Side-chain requirements for a minibinder against a FeoA-like domain

A leucine sits in a loop of the target, between a proline and an arginine, offering a hydrophobic handle on an arginine-rich surface. The target is a ferrous iron transporter FeoA-like domain-containing protein from Chloroflexota, and its partner is a 75-residue minibinder. All structures and binding effects described here come from computer models rather than measurements.

Target sequence: MTLLNAPQDTWLKVIALEGGRNLRARLTQYGLFEGDSVRVVRAAPLRGPLIIEVNGREIALGRRVADKIVVEAKDATGADRPTQ

Starting binder sequence: SSEESLEEELAKLSYDELEGKPISEEEYERGQKLAKENPEVMEKVYEKQKKYLKEKGIIVDEEVKEDARKTLFGQ

Initially, the binder's first three helices gather around this leucine, the target's Leu46. A binder loop runs along the target strand containing Glu58 to Ala60, and the fourth helix meets the target's Arg63 to Val65. Each step mutates the current lead, at first the starting design, and is compared with it. Mutated residues always belong to the binder, and the residues they touch to the target.

1. Isoleucine goes in place of Val60, proline in place of Glu62 and phenylalanine in place of Asp67. Val60 touches Ala60, Glu62 forms a salt bridge with Arg26, and Asp67 hydrogen-bonds to the backbone of Arg63 to Val65. As a result, predicted affinity decreases sharply, and the lead stands. No reliable complex emerges. Phenylalanine cannot accept Asp67's hydrogen bonds, a plausible cause, though not an isolated one.

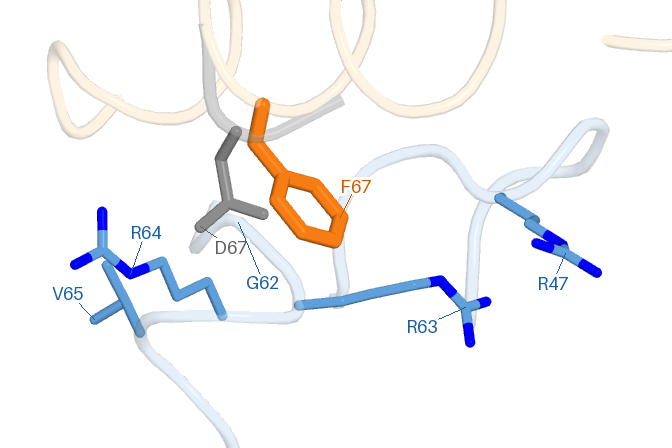
Phenylalanine in place of Asp67 near the target's Arg63 to Val65, with the old side chain gray, the new one orange and target residues blue. Dashes in these pictures mark polar contacts in a single prediction; the text counts only contacts that most of the models share.

2. Phenylalanine is tried in place of Leu18, leucine in place of Asp61 and tyrosine in place of Glu62. Leu18 rests against Ala44 and Ile51, while both acids pair with Arg26. The variant is predicted to bind the target worse and is dropped. Its placement is uncertain, and removing both acids may deprive Arg26 of favorable charge partners.

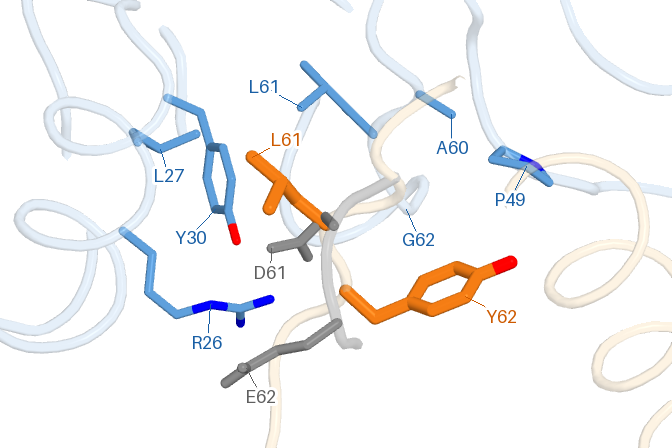
Leucine in place of Asp61 and tyrosine in place of Glu62, near the target's Arg26 and Tyr30.

3. Lysine goes in place of Glu17, which touches Pro45, and serine in place of Ala68, which grazes Arg47 and Gly48. The variant is expected to leave the binder better able to bind the target, and becomes the current lead. Lys17 keeps the proline contact, Ser68 makes no lasting contact, and the binder's Leu13 now reaches the target's Leu46. Better enclosure of that leucine may help, but neither mutation can be credited alone.

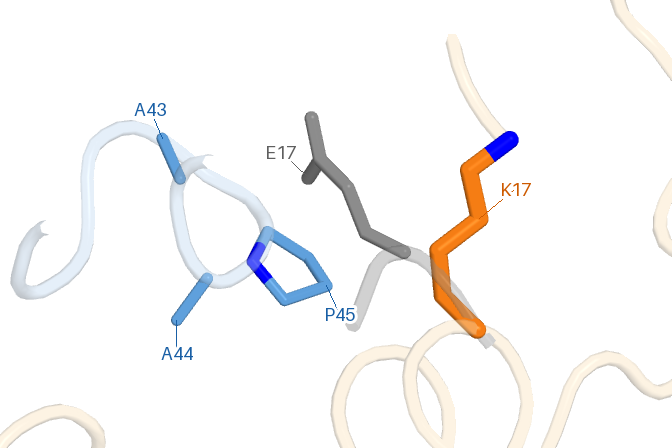
Lysine in place of Glu17, beside the target's Ala43 to Pro45.

4. Glutamate is tried in place of Gly31, which brushes Leu46, and phenylalanine in place of Glu62, now only lightly touching Arg26 and Tyr30. With these mutations, computed affinity falls steeply, and neither is kept. The model finds no dependable arrangement. A charge beside the hydrophobic leucine could be costly, as could losing an acid near Arg26.

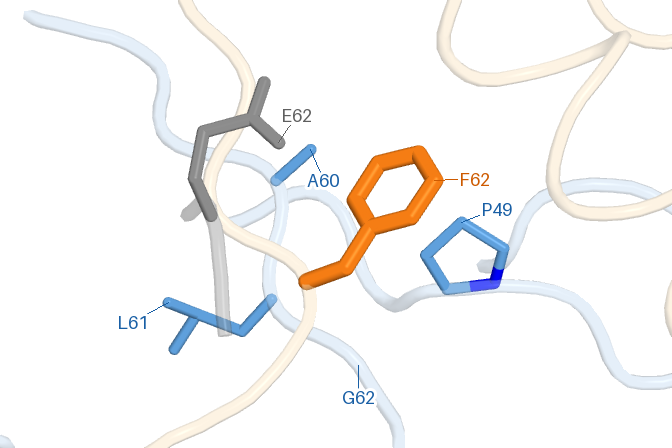
Phenylalanine in place of Glu62, overlaid on the earlier pose near the target's Pro49 and Ala60 to Gly62.

5. Serine goes in place of Glu55, a third-helix residue without persistent target contact. The variant binds the target better in the prediction and becomes the current lead. Ser55 also stays clear of the target, so the contacts do not explain the gain.

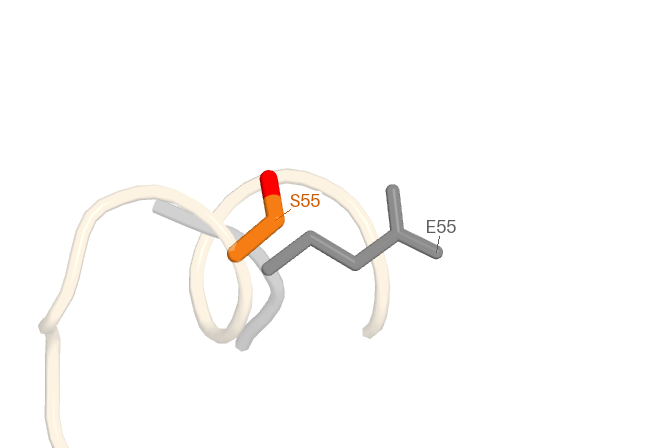
Serine in place of Glu55, with no target residue close enough to draw.

6. Alanine is tried in place of Gly31, at the edge of Leu46, and valine in place of Ile58, which lies along Glu58 to Ala60. The variant is expected to leave the binder about as able to bind the target, and the lead is unchanged. Both new residues reproduce the old contacts, suggesting that a methyl group more or less is tolerated here.

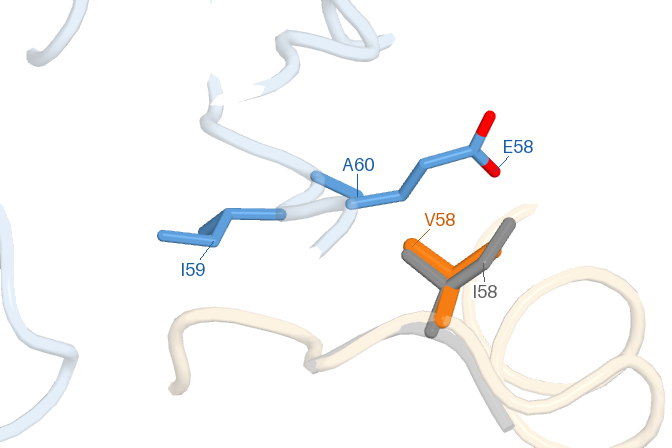
Valine in place of Ile58, against the target's Glu58 to Ala60.

7. Tyrosine goes in place of Leu10, a first-helix partner of Leu46, and glutamine in place of Glu62, loosely associated with Arg26 and Tyr30. As a result, predicted affinity decreases greatly, and the variant is discarded. Tyr10 still meets Leu46 and Gln62 leans on Arg26, but the binder's Tyr28 loses its packing and hydrogen bond with the target's Leu46. The larger ring may crowd that site, although the lost charge could also contribute.

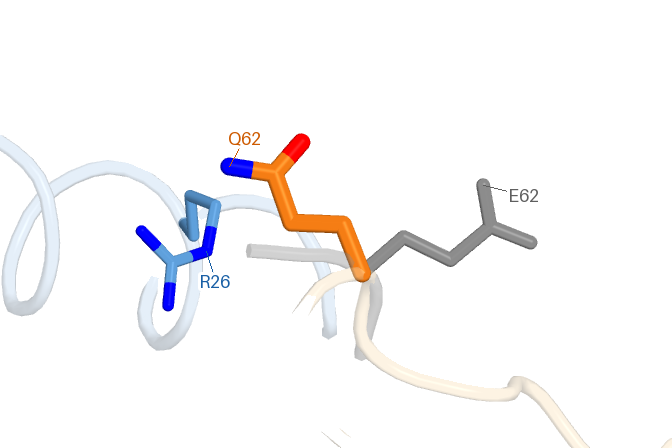
Glutamine in place of Glu62, beside the target's Arg26.

8. Tyrosine is tried in place of Ser2, methionine in place of Gln32 and valine in place of Ile58. Ser2 has no regular partner, Gln32 skims Leu46, and Ile58 lines the target strand. The variant is predicted to bind the target better and becomes the current lead. Met32 settles against Leu46 and Arg47, Val58 retains the strand contacts, and Tyr2 remains unengaged. The binder's Glu63 also gains a salt bridge to the target's Arg64. Methionine's flexible, nonpolar chain is a likely contributor, though it is not tested alone.

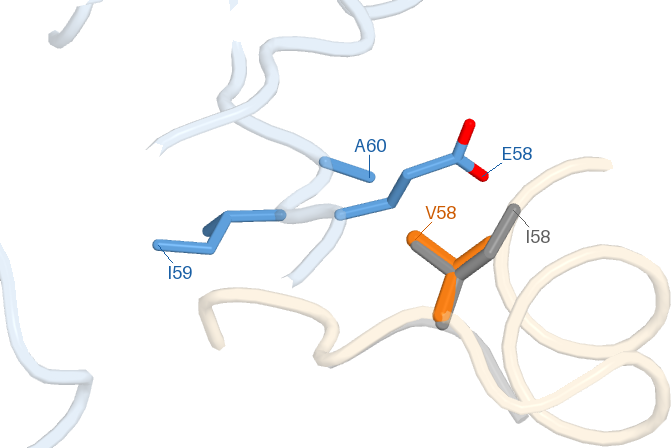
Valine in place of Ile58, alongside the target's Glu58, Ile59 and Ala60.

9. Glutamate goes in place of Leu10, arginine in place of Met32 and alanine in place of Val58. The first two originals flank Leu46, and the third touches Glu58 to Ala60. The variant is expected to leave the binder far less able to bind the target, and is dropped. No convincing complex forms, perhaps because charges now flank the leucine while alanine covers less of the strand.

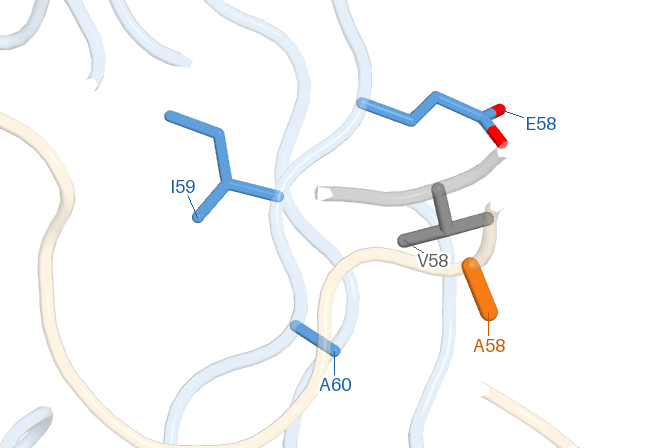
Alanine in place of Val58, overlaid on the earlier pose at the target's Glu58 to Ala60.

10. Asparagine is tried in place of Leu18, which touches Arg42, Ala44 and Pro45, and tryptophan in place of Glu62, which grazes Arg26 and Tyr30. Modelled affinity decreases as a result, so the lead stands. The binder repositions: Asn18 disengages, Trp62 meets Pro49 and Gly62, and the binder's Leu10 and Lys17 lose their holds on the target's loop. The new ring contacts apparently cannot compensate.

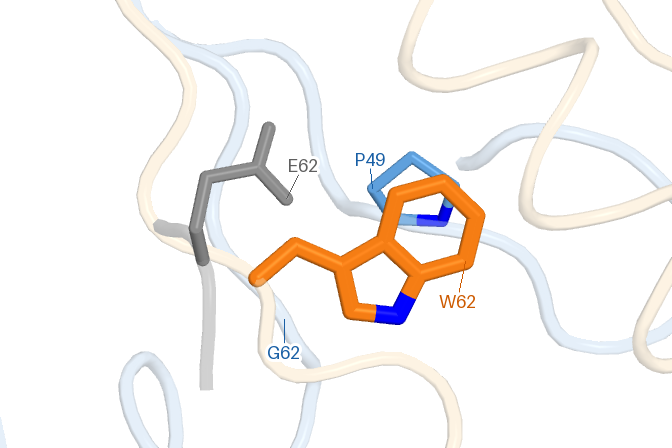
Tryptophan in place of Glu62 near the target's Pro49 and Gly62, with the old binder overlaid on the new pose.

11. Alanine goes in place of both Leu13 and Glu63, and proline in place of Val60. Leu13 touches Leu46, Glu63 pairs with Arg64, and Val60 brushes Tyr30 and Ala60. The variant is predicted to bind the target much worse and is set aside. It cannot be placed reliably. Lost hydrophobic cover, a lost salt bridge and a constrained loop backbone are all possible causes.

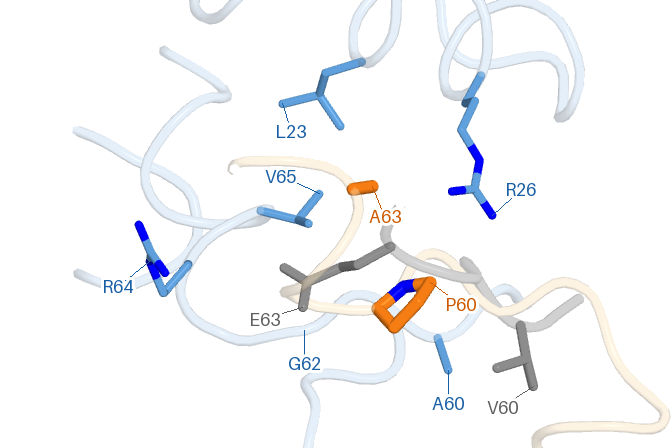
Alanine in place of Glu63 and proline in place of Val60, near the target's Arg26, Ala60 and Arg64.

12. Phenylalanine is tried in place of Leu18, leucine in place of Ile59 and tryptophan in place of Glu63. Leu18 adjoins Ala44 and Pro45, and Glu63 pairs with Arg64. The binder's Ile59 touches Tyr30, Arg57 and the target's Ile59, and bonds backbone to backbone with Glu58 and Ala60. The variant is expected to leave the binder less able to bind the target, and is not kept. Leu59 preserves the backbone bonds, but Phe18 disengages and Trp63 lies against Arg26. The binder moves and loses contacts with the target's Pro45 and Leu46, which may account for the decline.

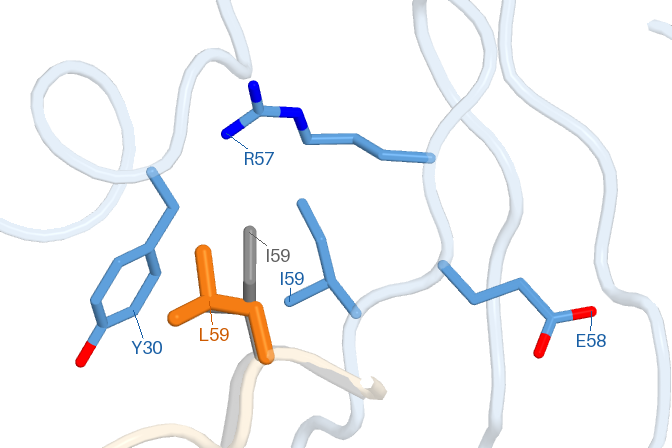
Leucine in place of Ile59, beside the target's Tyr30 and Arg57 to Ile59.

13. Leucine goes in place of Lys50, which skims Pro49, and aspartate in place of Val64, which touches Arg26. As a result, predicted affinity decreases, and the lead is retained. Leu50 rests on Pro49 and Asp64 on Val65, but the binder's Tyr46 loses its hydrogen bonds to the target's Leu46 and Arg47 backbone. Those bonds may be worth more than the added packing.

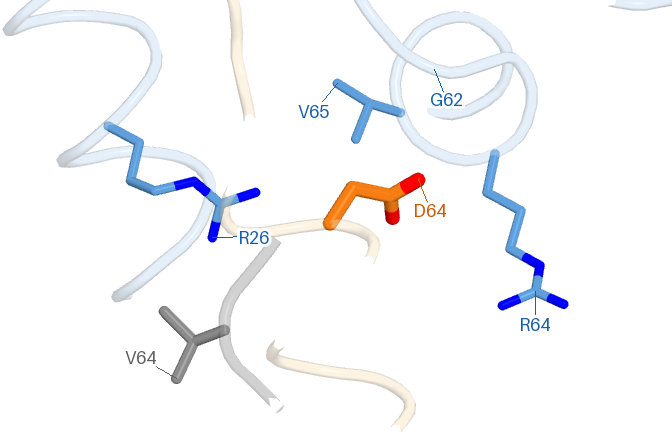
Aspartate in place of Val64 near the target's Arg26 and Val65, with the old binder overlaid on the new pose.

14. Methionine is tried in place of Leu13, which sits against Leu46. The variant binds the target worse in the model and is dropped. Met13 reaches the same partner, so the contacts reveal little, but branched leucine may fit more snugly than a flexible, unbranched chain.

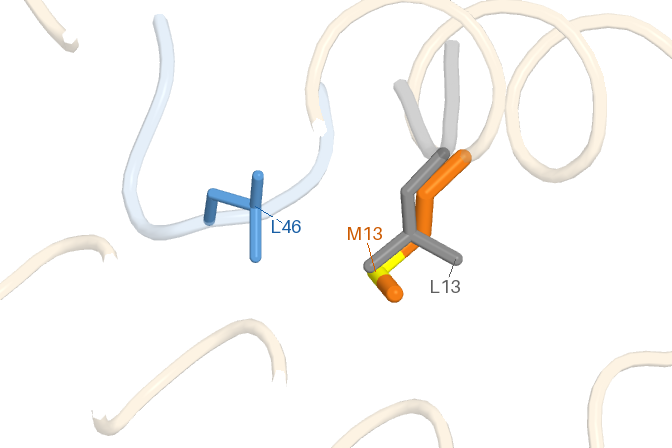
Methionine in place of Leu13, against the target's Leu46.

15. Phenylalanine goes in place of Tyr28, a second-helix residue that touches Pro45 and Leu46 and hydrogen-bonds to the latter's backbone. The variant is expected to leave the binder far less able to bind the target, and is discarded. Phe28 retains only the proline contact. Since just a hydroxyl is removed, its hydrogen bond probably anchors the ring against the loop.

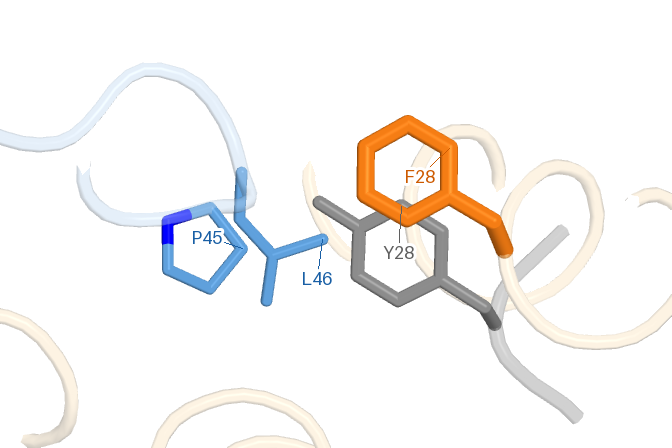
Phenylalanine in place of Tyr28, beside the target's Pro45 and Leu46.

16. Valine is tried in place of Leu13, next to Leu46, and aspartate in place of Ile59, which contacts Tyr30 and the target strand. With these mutations, computed affinity drops sharply, and the lead stands. No trustworthy arrangement is found. Valine may be too short, and aspartate puts a charge on a largely nonpolar patch.

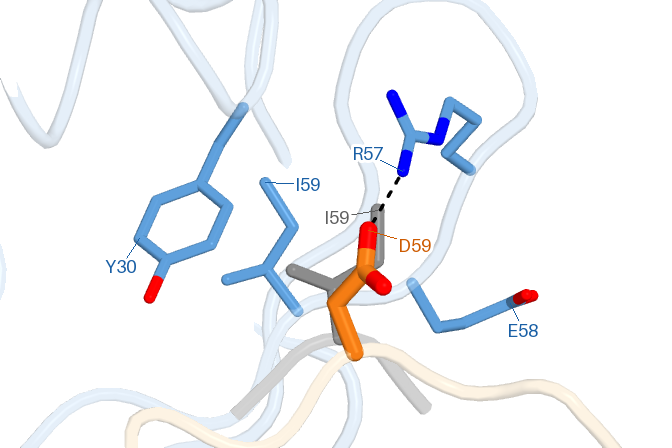
Aspartate in place of Ile59, near the target's Tyr30 and Arg57 to Ile59.

17. Valine goes in place of Ile23, a loop residue with no lasting target contact. The variant is predicted to bind the target about as well and is not adopted. Val23 is equally detached, consistent with a conservative change outside the interface.

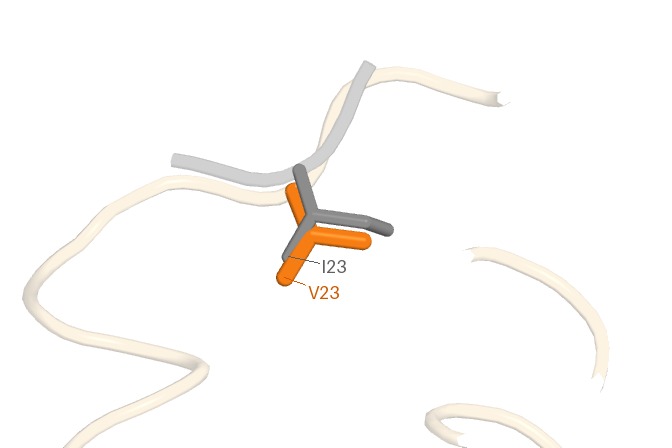
Valine in place of Ile23, with no target residue near enough to show.

18. Phenylalanine is tried in place of Ser14, isoleucine in place of Leu53 and tryptophan in place of Asp61. Ser14 grazes Pro45 and Leu46, Leu53 touches Ile51, and Asp61 forms a salt bridge with Arg26 and a hydrogen bond with Tyr30. The variant is expected to leave the binder much less able to bind the target, and is dropped. Its position is unresolved. Tryptophan cannot supply Asp61's charge, and either new ring might crowd the interface.

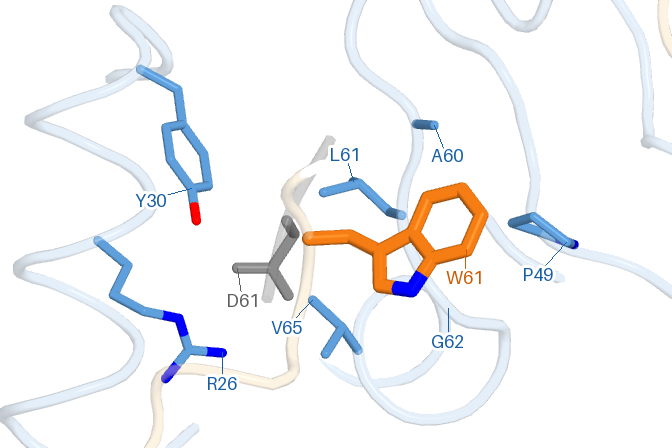
Tryptophan in place of Asp61, overlaid on the earlier pose near the target's Arg26, Tyr30 and Leu61.

19. Methionine goes in place of Arg69, a fourth-helix residue that does not consistently touch the target. As a result, predicted affinity increases, and the variant becomes the current lead. Met69 stays off the target too, while the binder's Ser14, Val60 and Glu62 gain contacts with the target's Pro45, Ala60 and Arg26, respectively, and some others lapse. Shedding a positive charge may suit this arginine-rich partner, but the effect appears indirect.

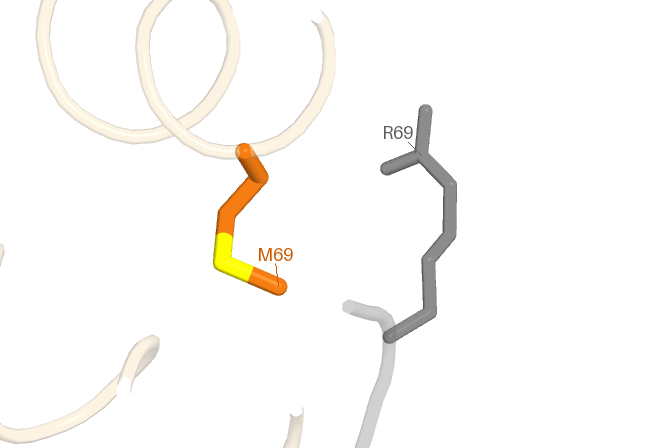
Methionine in place of Arg69, with the old binder overlaid on the new pose and no target residue within drawing distance.

The best design overall is this last lead, predicted to bind far better than the start, with a confidently modelled interface. It carries Tyr2, Lys17, Met32, Ser55, Val58, Ser68 and Met69.

Final binder sequence: SYEESLEEELAKLSYDKLEGKPISEEEYERGMKLAKENPEVMEKVYEKQKKYLKSKGVIVDEEVKEDSMKTLFGQ

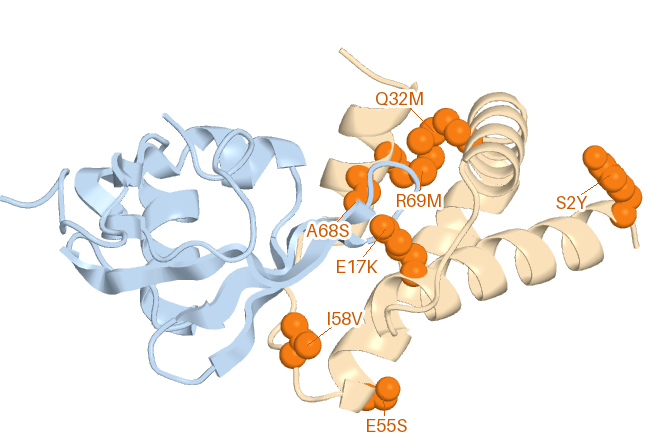
The final complex, with the target pale blue, the binder pale orange and side chains that differ from the start as orange spheres.

The predictions favor a nonpolar enclosure for the target's Leu46, built from the binder's Leu10, Leu13, Met32 and Met42, with Tyr28 and Tyr46 hydrogen-bonding to the target backbone. The evidence is most direct for tyrosine over phenylalanine at position 28 and leucine over methionine at 13. Along the target strand, they favor valine or isoleucine at binder position 58 and isoleucine at 59, with backbone pairing intact. They also favor acids at binder positions 61 to 63, facing the target's Arg26, and Asp67 against the backbone of the target's Arg63 to Val65.

Features to avoid, inferred mostly from combined mutations, are charges beside the target's Leu46, aspartate at binder position 59, proline in the strand-pairing loop, and aromatic rings replacing the binder's Leu10, Leu18 or interface acids.